Mutating a minibinder against a Photorhabdus luminescens protein

The target was a protein from Photorhabdus luminescens subsp. laumondii TTO1, listed under complete genome segment 1/17.

Target sequence: MKQKLFGQPYDESNPEWILKGYFDVMYQKGKNYFYDVIENIIKRHGFSTDGAYCNFPDMNSFFEEEHFEGVEFTWGYPPEQAPTIIVSEATCFKYVKLACEKYLQLHPEDTEQVKSLLVQLP

Starting minibinder sequence: NKEKEKEETLEELIEFAKDMSPEFREVLKSYSELPKNSKPSKKTIRRKDALVKWAKEEGKDAEYVEKLLDEYMELKQ

Nothing was measured in the laboratory, and every structure and outcome described here is a computed prediction.

The first design carried K36A, in a loop of the binder, and was expected to help. The starting binder could not be placed on the target with confidence, whereas the mutant could. Ala36 itself made no lasting contact with the target, so the contacts did not explain the gain. This design became the running best.

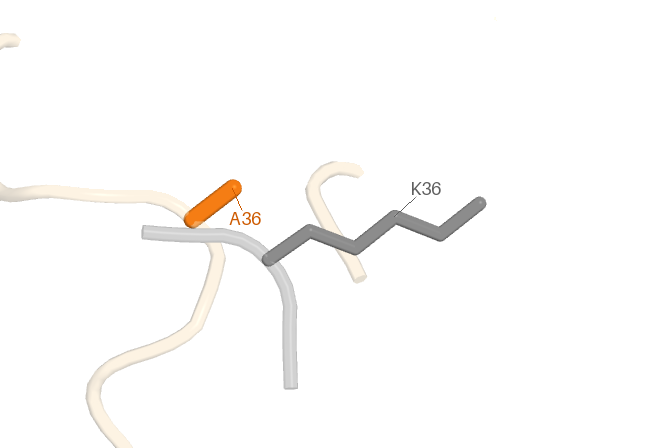
The binder mutation K36A, with the old side chain in gray and the new in orange; target residues, blue in close-ups, are too distant to appear here. Dashes in these pictures mark polar contacts in a single prediction; the description keeps to bonds found in a majority of the models.

R46Y, in the binder's third helix, was expected to hurt. In the running best, Arg46 lay against the target's Phe63 and formed a salt bridge with its Glu66. With tyrosine there, the binder had no reliable placement. Tyrosine can pack against an aromatic ring but has no positive charge, which suggests that this interface could not spare the salt bridge. The mutation was set aside.

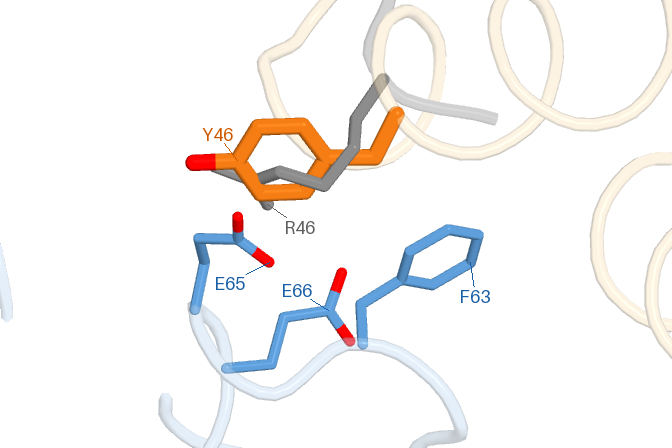
R46Y on the binder, beside target residues Phe63, Glu65 and Glu66.

The double mutation V27S/K43R was expected to hurt badly. Val27, in the binder's second helix, had rested against the target's Phe62 and Phe63. Lys43, in the third helix, had lain along the target's Asn55 and Glu66 and donated a hydrogen bond to the backbone of its Phe56. The mutant gave no dependable complex. Serine offers aromatic rings little nonpolar surface, and arginine keeps lysine's charge but changes its reach and hydrogen-bonding geometry. Either could have been responsible, and neither was kept.

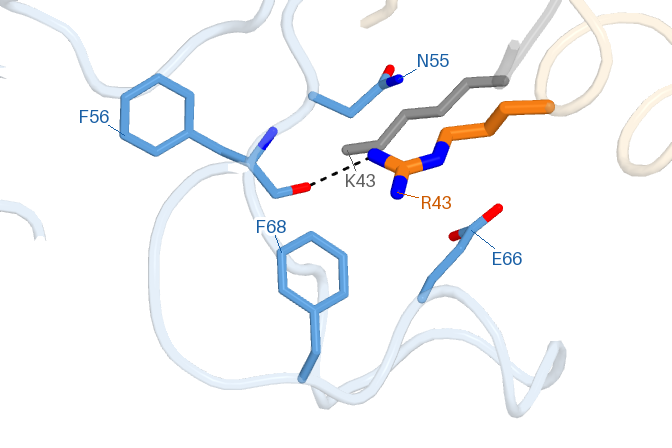
The binder's K43R mutation, with Asn55, Phe56, Glu66 and Phe68 of the target.

The next design carried V27W alone, and it too was expected to hurt greatly. The valine's packing against the target's Phe62 and Phe63 gave way to an uncertain placement of the whole binder. Tryptophan is ordinarily a good partner for phenylalanine, so the likely difficulty was size: a space that suited valine may not have held an indole ring. The binder retained Val27.

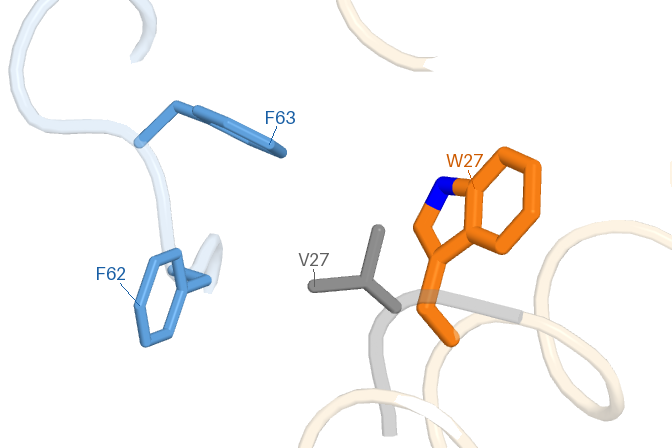
V27W laid onto the earlier design's pose, near the target's Phe62 and Phe63.

K39P, in the loop before the binder's third helix, was expected to hurt. Lys39 had leaned on the target's Thr49, and with proline the binder's position became doubtful. Proline both removes the long side chain and restricts the backbone, so it may have cost the contact or reshaped the loop. The running best was unchanged.

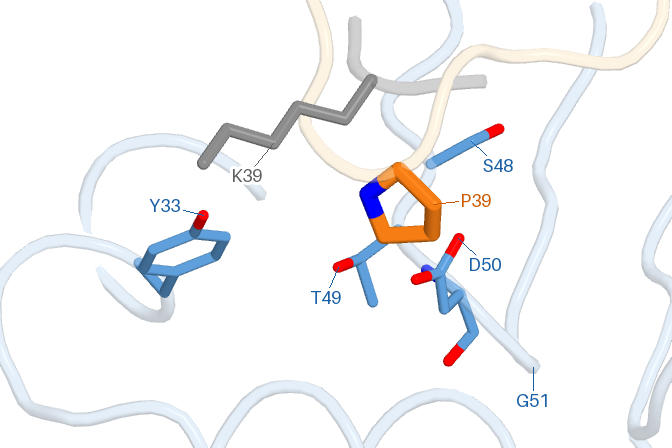
K39P superimposed on the earlier design's pose, with target residues Tyr33, Ser48, Thr49, Asp50 and Gly51.

In the binder's third helix, R47N was expected to hurt severely. Like its neighbor Arg46, Arg47 had packed against the target's Phe63 while pairing with the charge of its Glu66. The asparagine variant had no well-defined place on the target and was dropped. Short and neutral, asparagine probably could replace neither the packing nor the salt bridge.

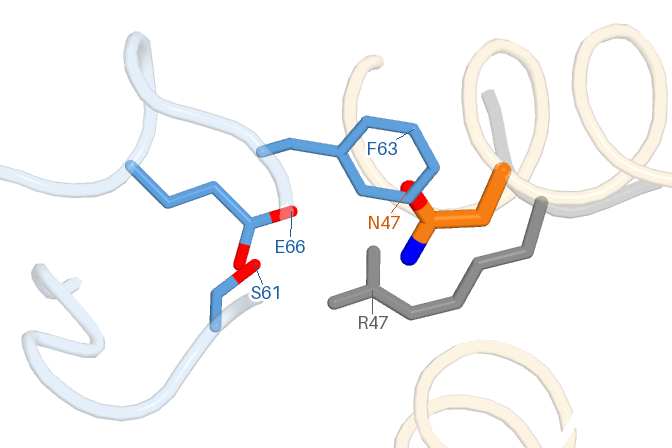
R47N on the binder, with the target's Ser61, Phe63 and Glu66.

The combination V27S/K39R was expected to hurt by a wide margin. The binder's Val27 had touched the target's Phe62 and Phe63, and its Lys39 the target's Thr49, but no trustworthy arrangement emerged for the mutant. Both designs containing V27S had now fared very poorly, which cast suspicion on the serine. It was not tested alone, however, so its partners could not be cleared. Both mutations were discarded.

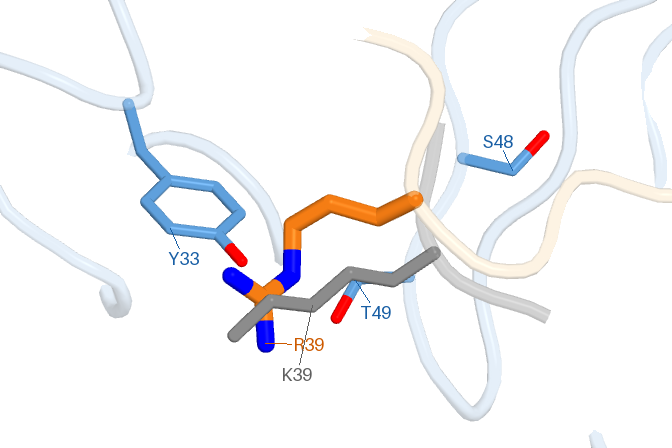
The binder's K39R mutation, alongside target residues Tyr33, Ser48 and Thr49.

R46E reversed a charge on the binder and was expected to hurt greatly. Where arginine had met the target's Phe63 and Glu66, glutamate left the complex unresolved. A plausible reason is that attraction to the target's Glu66 turned into repulsion, with its Glu65 also close by. Arg46 stayed in the running best.

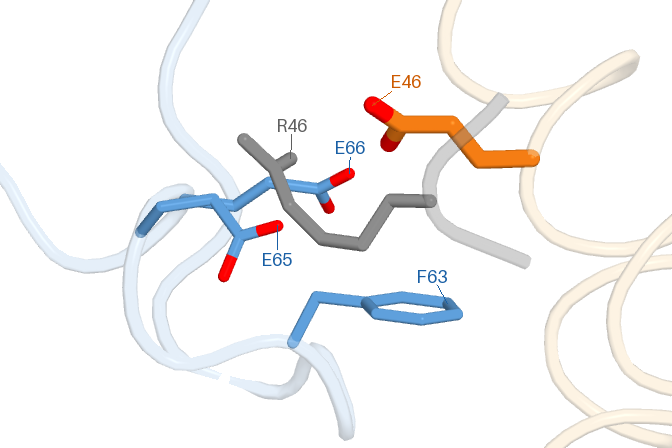
R46E on the binder, near Phe63, Glu65 and Glu66 of the target.

R47I was also expected to hurt badly. Arginine's contacts with the target's Phe63 and Glu66 were replaced by no reliable interface. Isoleucine is hydrophobic and might have suited the ring, but it is short and cannot form a salt bridge. Since polar and nonpolar replacements had both failed, the binder's position 47 seemed to need arginine's length, its charge or both, and it was left as it was.

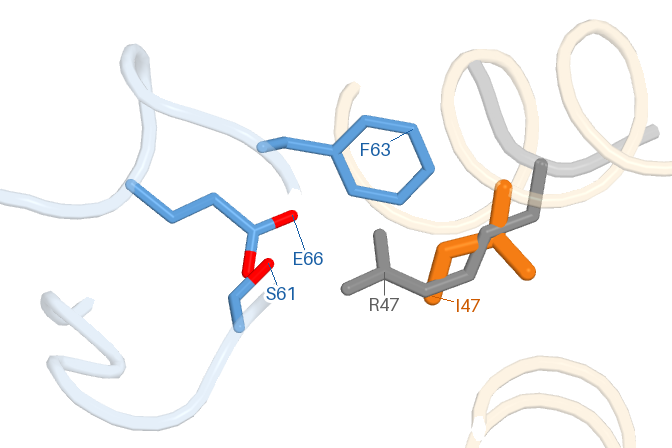
The binder mutation R47I, with target residues Ser61, Phe63 and Glu66.

The design with K43L/R47P was expected to hurt severely. Both original binder residues had contacted the target's Glu66, and the mutant could not be positioned with any certainty. Leucine's side chain cannot make lysine's hydrogen bond to the target's Phe56 backbone, while proline removes the salt bridge and tends to break a helix. Their shares of the damage could not be separated. The running best still carried only K36A.

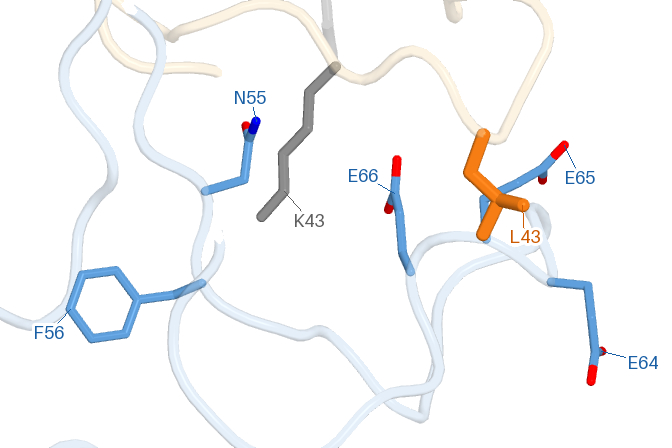
K43L laid onto the earlier design's pose, with the target's Asn55, Phe56, Glu64, Glu65 and Glu66.

P40F, in the loop before the binder's third helix, was expected to help greatly. Pro40 had only grazed the target's Tyr53, whereas Phe40 lay across the target's Ser48, Thr49 and Asp50. Although these residues are polar, their backbone and side-chain carbons offer a surface on which a flat ring can rest. The larger side chain probably gave the loop a firm foothold, and release from proline's backbone constraint may have contributed. The running best became K36A/P40F.

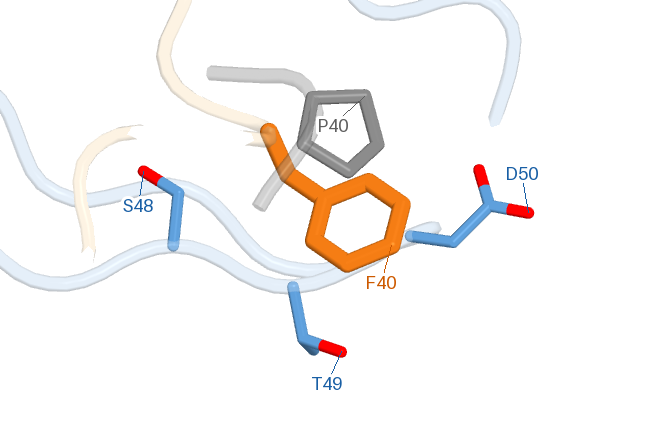
P40F on the binder, beside the target's Ser48, Thr49 and Asp50.

E26L/R46Y, which changed the binder's second and third helices, was expected to help. Position 26 only brushed the target's Phe62, whether it held glutamate or leucine. Arg46 had by now formed salt bridges with the target's Glu65 and Glu66; Tyr46 gave these up but packed against both residues and the neighboring Phe63. Other contacts shifted as well. The binder's Lys43 gained a hydrogen bond to the target's Asn55 and a salt bridge with its Glu66, the binder's Lys42 moved its packing from the target's Pro79 to Tyr53, and the binder's Arg47 lost a hydrogen bond to the target's Ser61.

R46Y alone had been expected to hurt earlier, so a mutation's setting evidently mattered. Perhaps the binder's Phe40 now steadied the complex while its Lys43 took over some of the charge pairing. Leu26 arrived together with Tyr46, however, and neither could be given the credit. Both joined the running best.

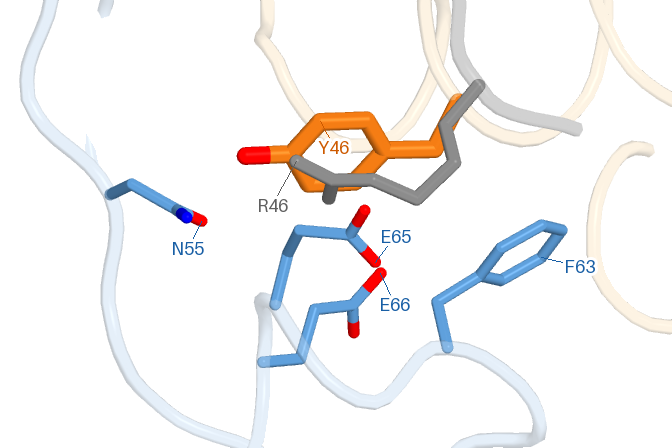
The binder's R46Y mutation, with target residues Asn55, Phe63, Glu65 and Glu66.

K67E, in the binder's fourth helix, was expected to make little difference. Neither lysine nor glutamate had a persistent contact with the target, which probably explains why the charge reversal was tolerated. It was not carried forward.

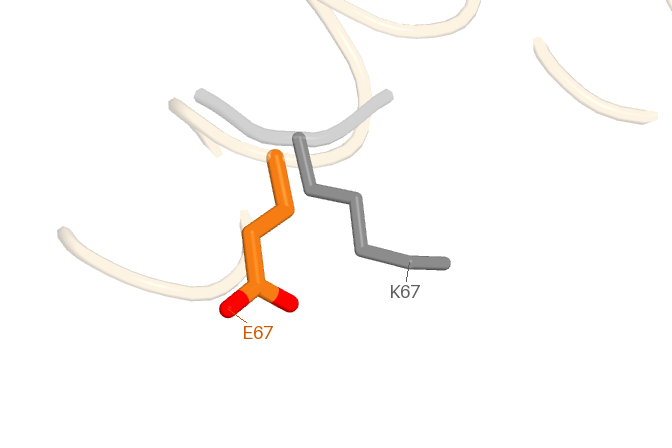
K67E on the binder, with no target residue near enough to be drawn.

The opposite reversal in the binder's first helix, E12K, was expected neither to help nor to hurt. This position also lacked a steady partner on the target before and after the change, and the running best kept Glu12.

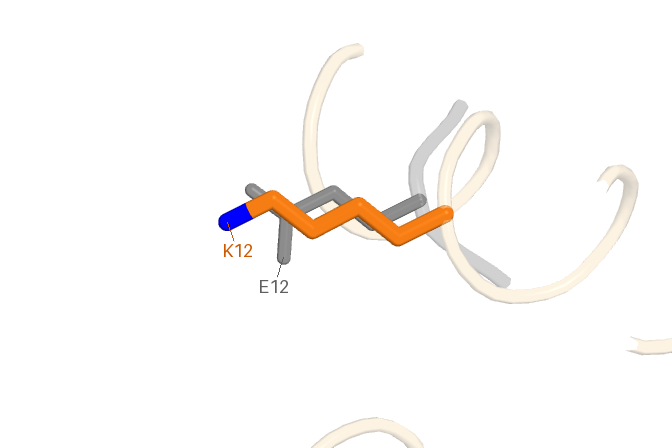
The binder mutation E12K, with no target residue within drawing distance.

With F40Y, predicted binding stayed about the same. The binder's Tyr40 covered the target's Ser48, Thr49 and Asp50, just as Phe40 had. The shared aromatic ring appeared to be what mattered, and the hydroxyl brought no evident benefit. Phenylalanine was retained.

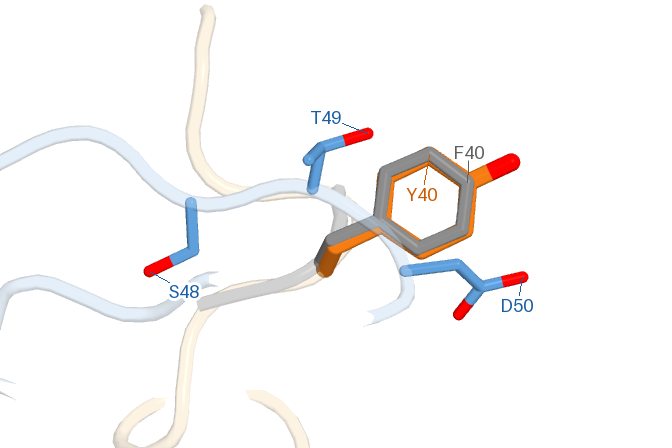
F40Y on the binder, next to target residues Ser48, Thr49 and Asp50.

E23W, in the binder's second helix, was expected to hurt greatly. Both Glu23 and Trp23 packed against the target's Phe62, so the contacts did not account for the loss. The added bulk or the missing charge may have mattered, and the glutamate was kept.

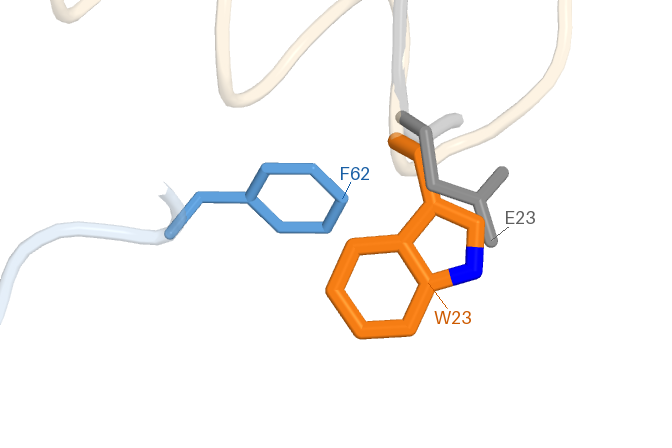
The binder's E23W mutation, beside Phe62 of the target.

Y46E was expected to hurt badly. The binder's Tyr46 had rested on the target's Phe63, Glu65 and Glu66, and with glutamate no convincing complex remained. Glutamate had now failed in place of both arginine and tyrosine, consistent with repulsion from this acidic patch. Tyrosine stayed.

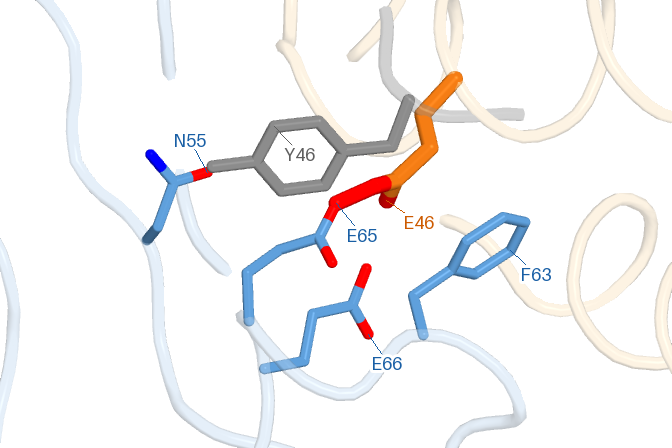
Y46E on the binder, with the target's Asn55, Phe63, Glu65 and Glu66.

The best design overall was E26L/K36A/P40F/R46Y. Together, these mutations were expected to help greatly relative to the starting binder, and the interface was predicted with confidence.

Final minibinder sequence: NKEKEKEETLEELIEFAKDMSPEFRLVLKSYSELPANSKFSKKTIYRKDALVKWAKEEGKDAEYVEKLLDEYMELKQ

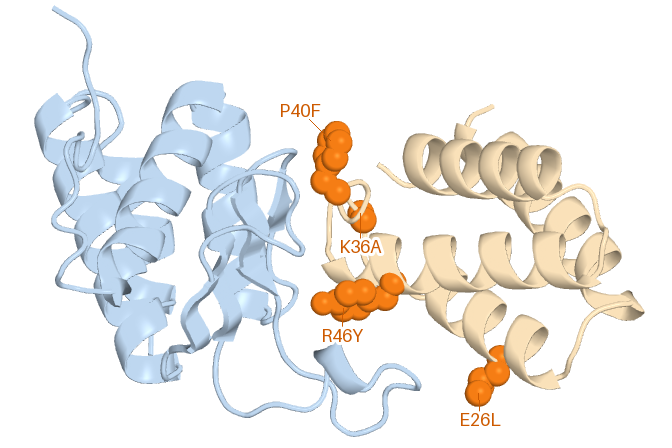
The whole final complex, with the target in pale blue, the binder in pale orange and the side chains changed by E26L/K36A/P40F/R46Y as orange spheres.

The predictions favored a binder that covered the target's Phe62 and Phe63 and brought positive charge to its glutamates. The binder's Glu23, Val27 and Trp54 met the Phe62 ring, while its Val27, Tyr46, Arg47 and Ala50 met the Phe63 ring. From the third helix, Lys43 and Arg47 paired with the target's Glu66, and Lys43 also hydrogen-bonded to the target's Asn55 and the backbone of its Phe56. The binder's Lys42 paired with the target's Glu72, packed against its Tyr53 and hydrogen-bonded to its Thr74. The binder's loop extended the interface, with Pro35 on the target's His45, Asn37 on its Phe47 and Phe40 across its Ser48 to Asp50.

On the binder, the predictions therefore favored an aromatic ring at position 40, a compact hydrophobic residue at 27, lysine at 43 (varied only alongside other mutations) and arginine at 47. Alanine was preferred to lysine at 36, for reasons that remained unclear. Position 46 suited arginine, or tyrosine in the company of Phe40 and Leu26. The changes to avoid were glutamate at 46, shorter neutral residues at 47, tryptophan at 23 or 27, and proline at 39, while charge reversals at 12 and 67, outside the interface, offered no predicted gain.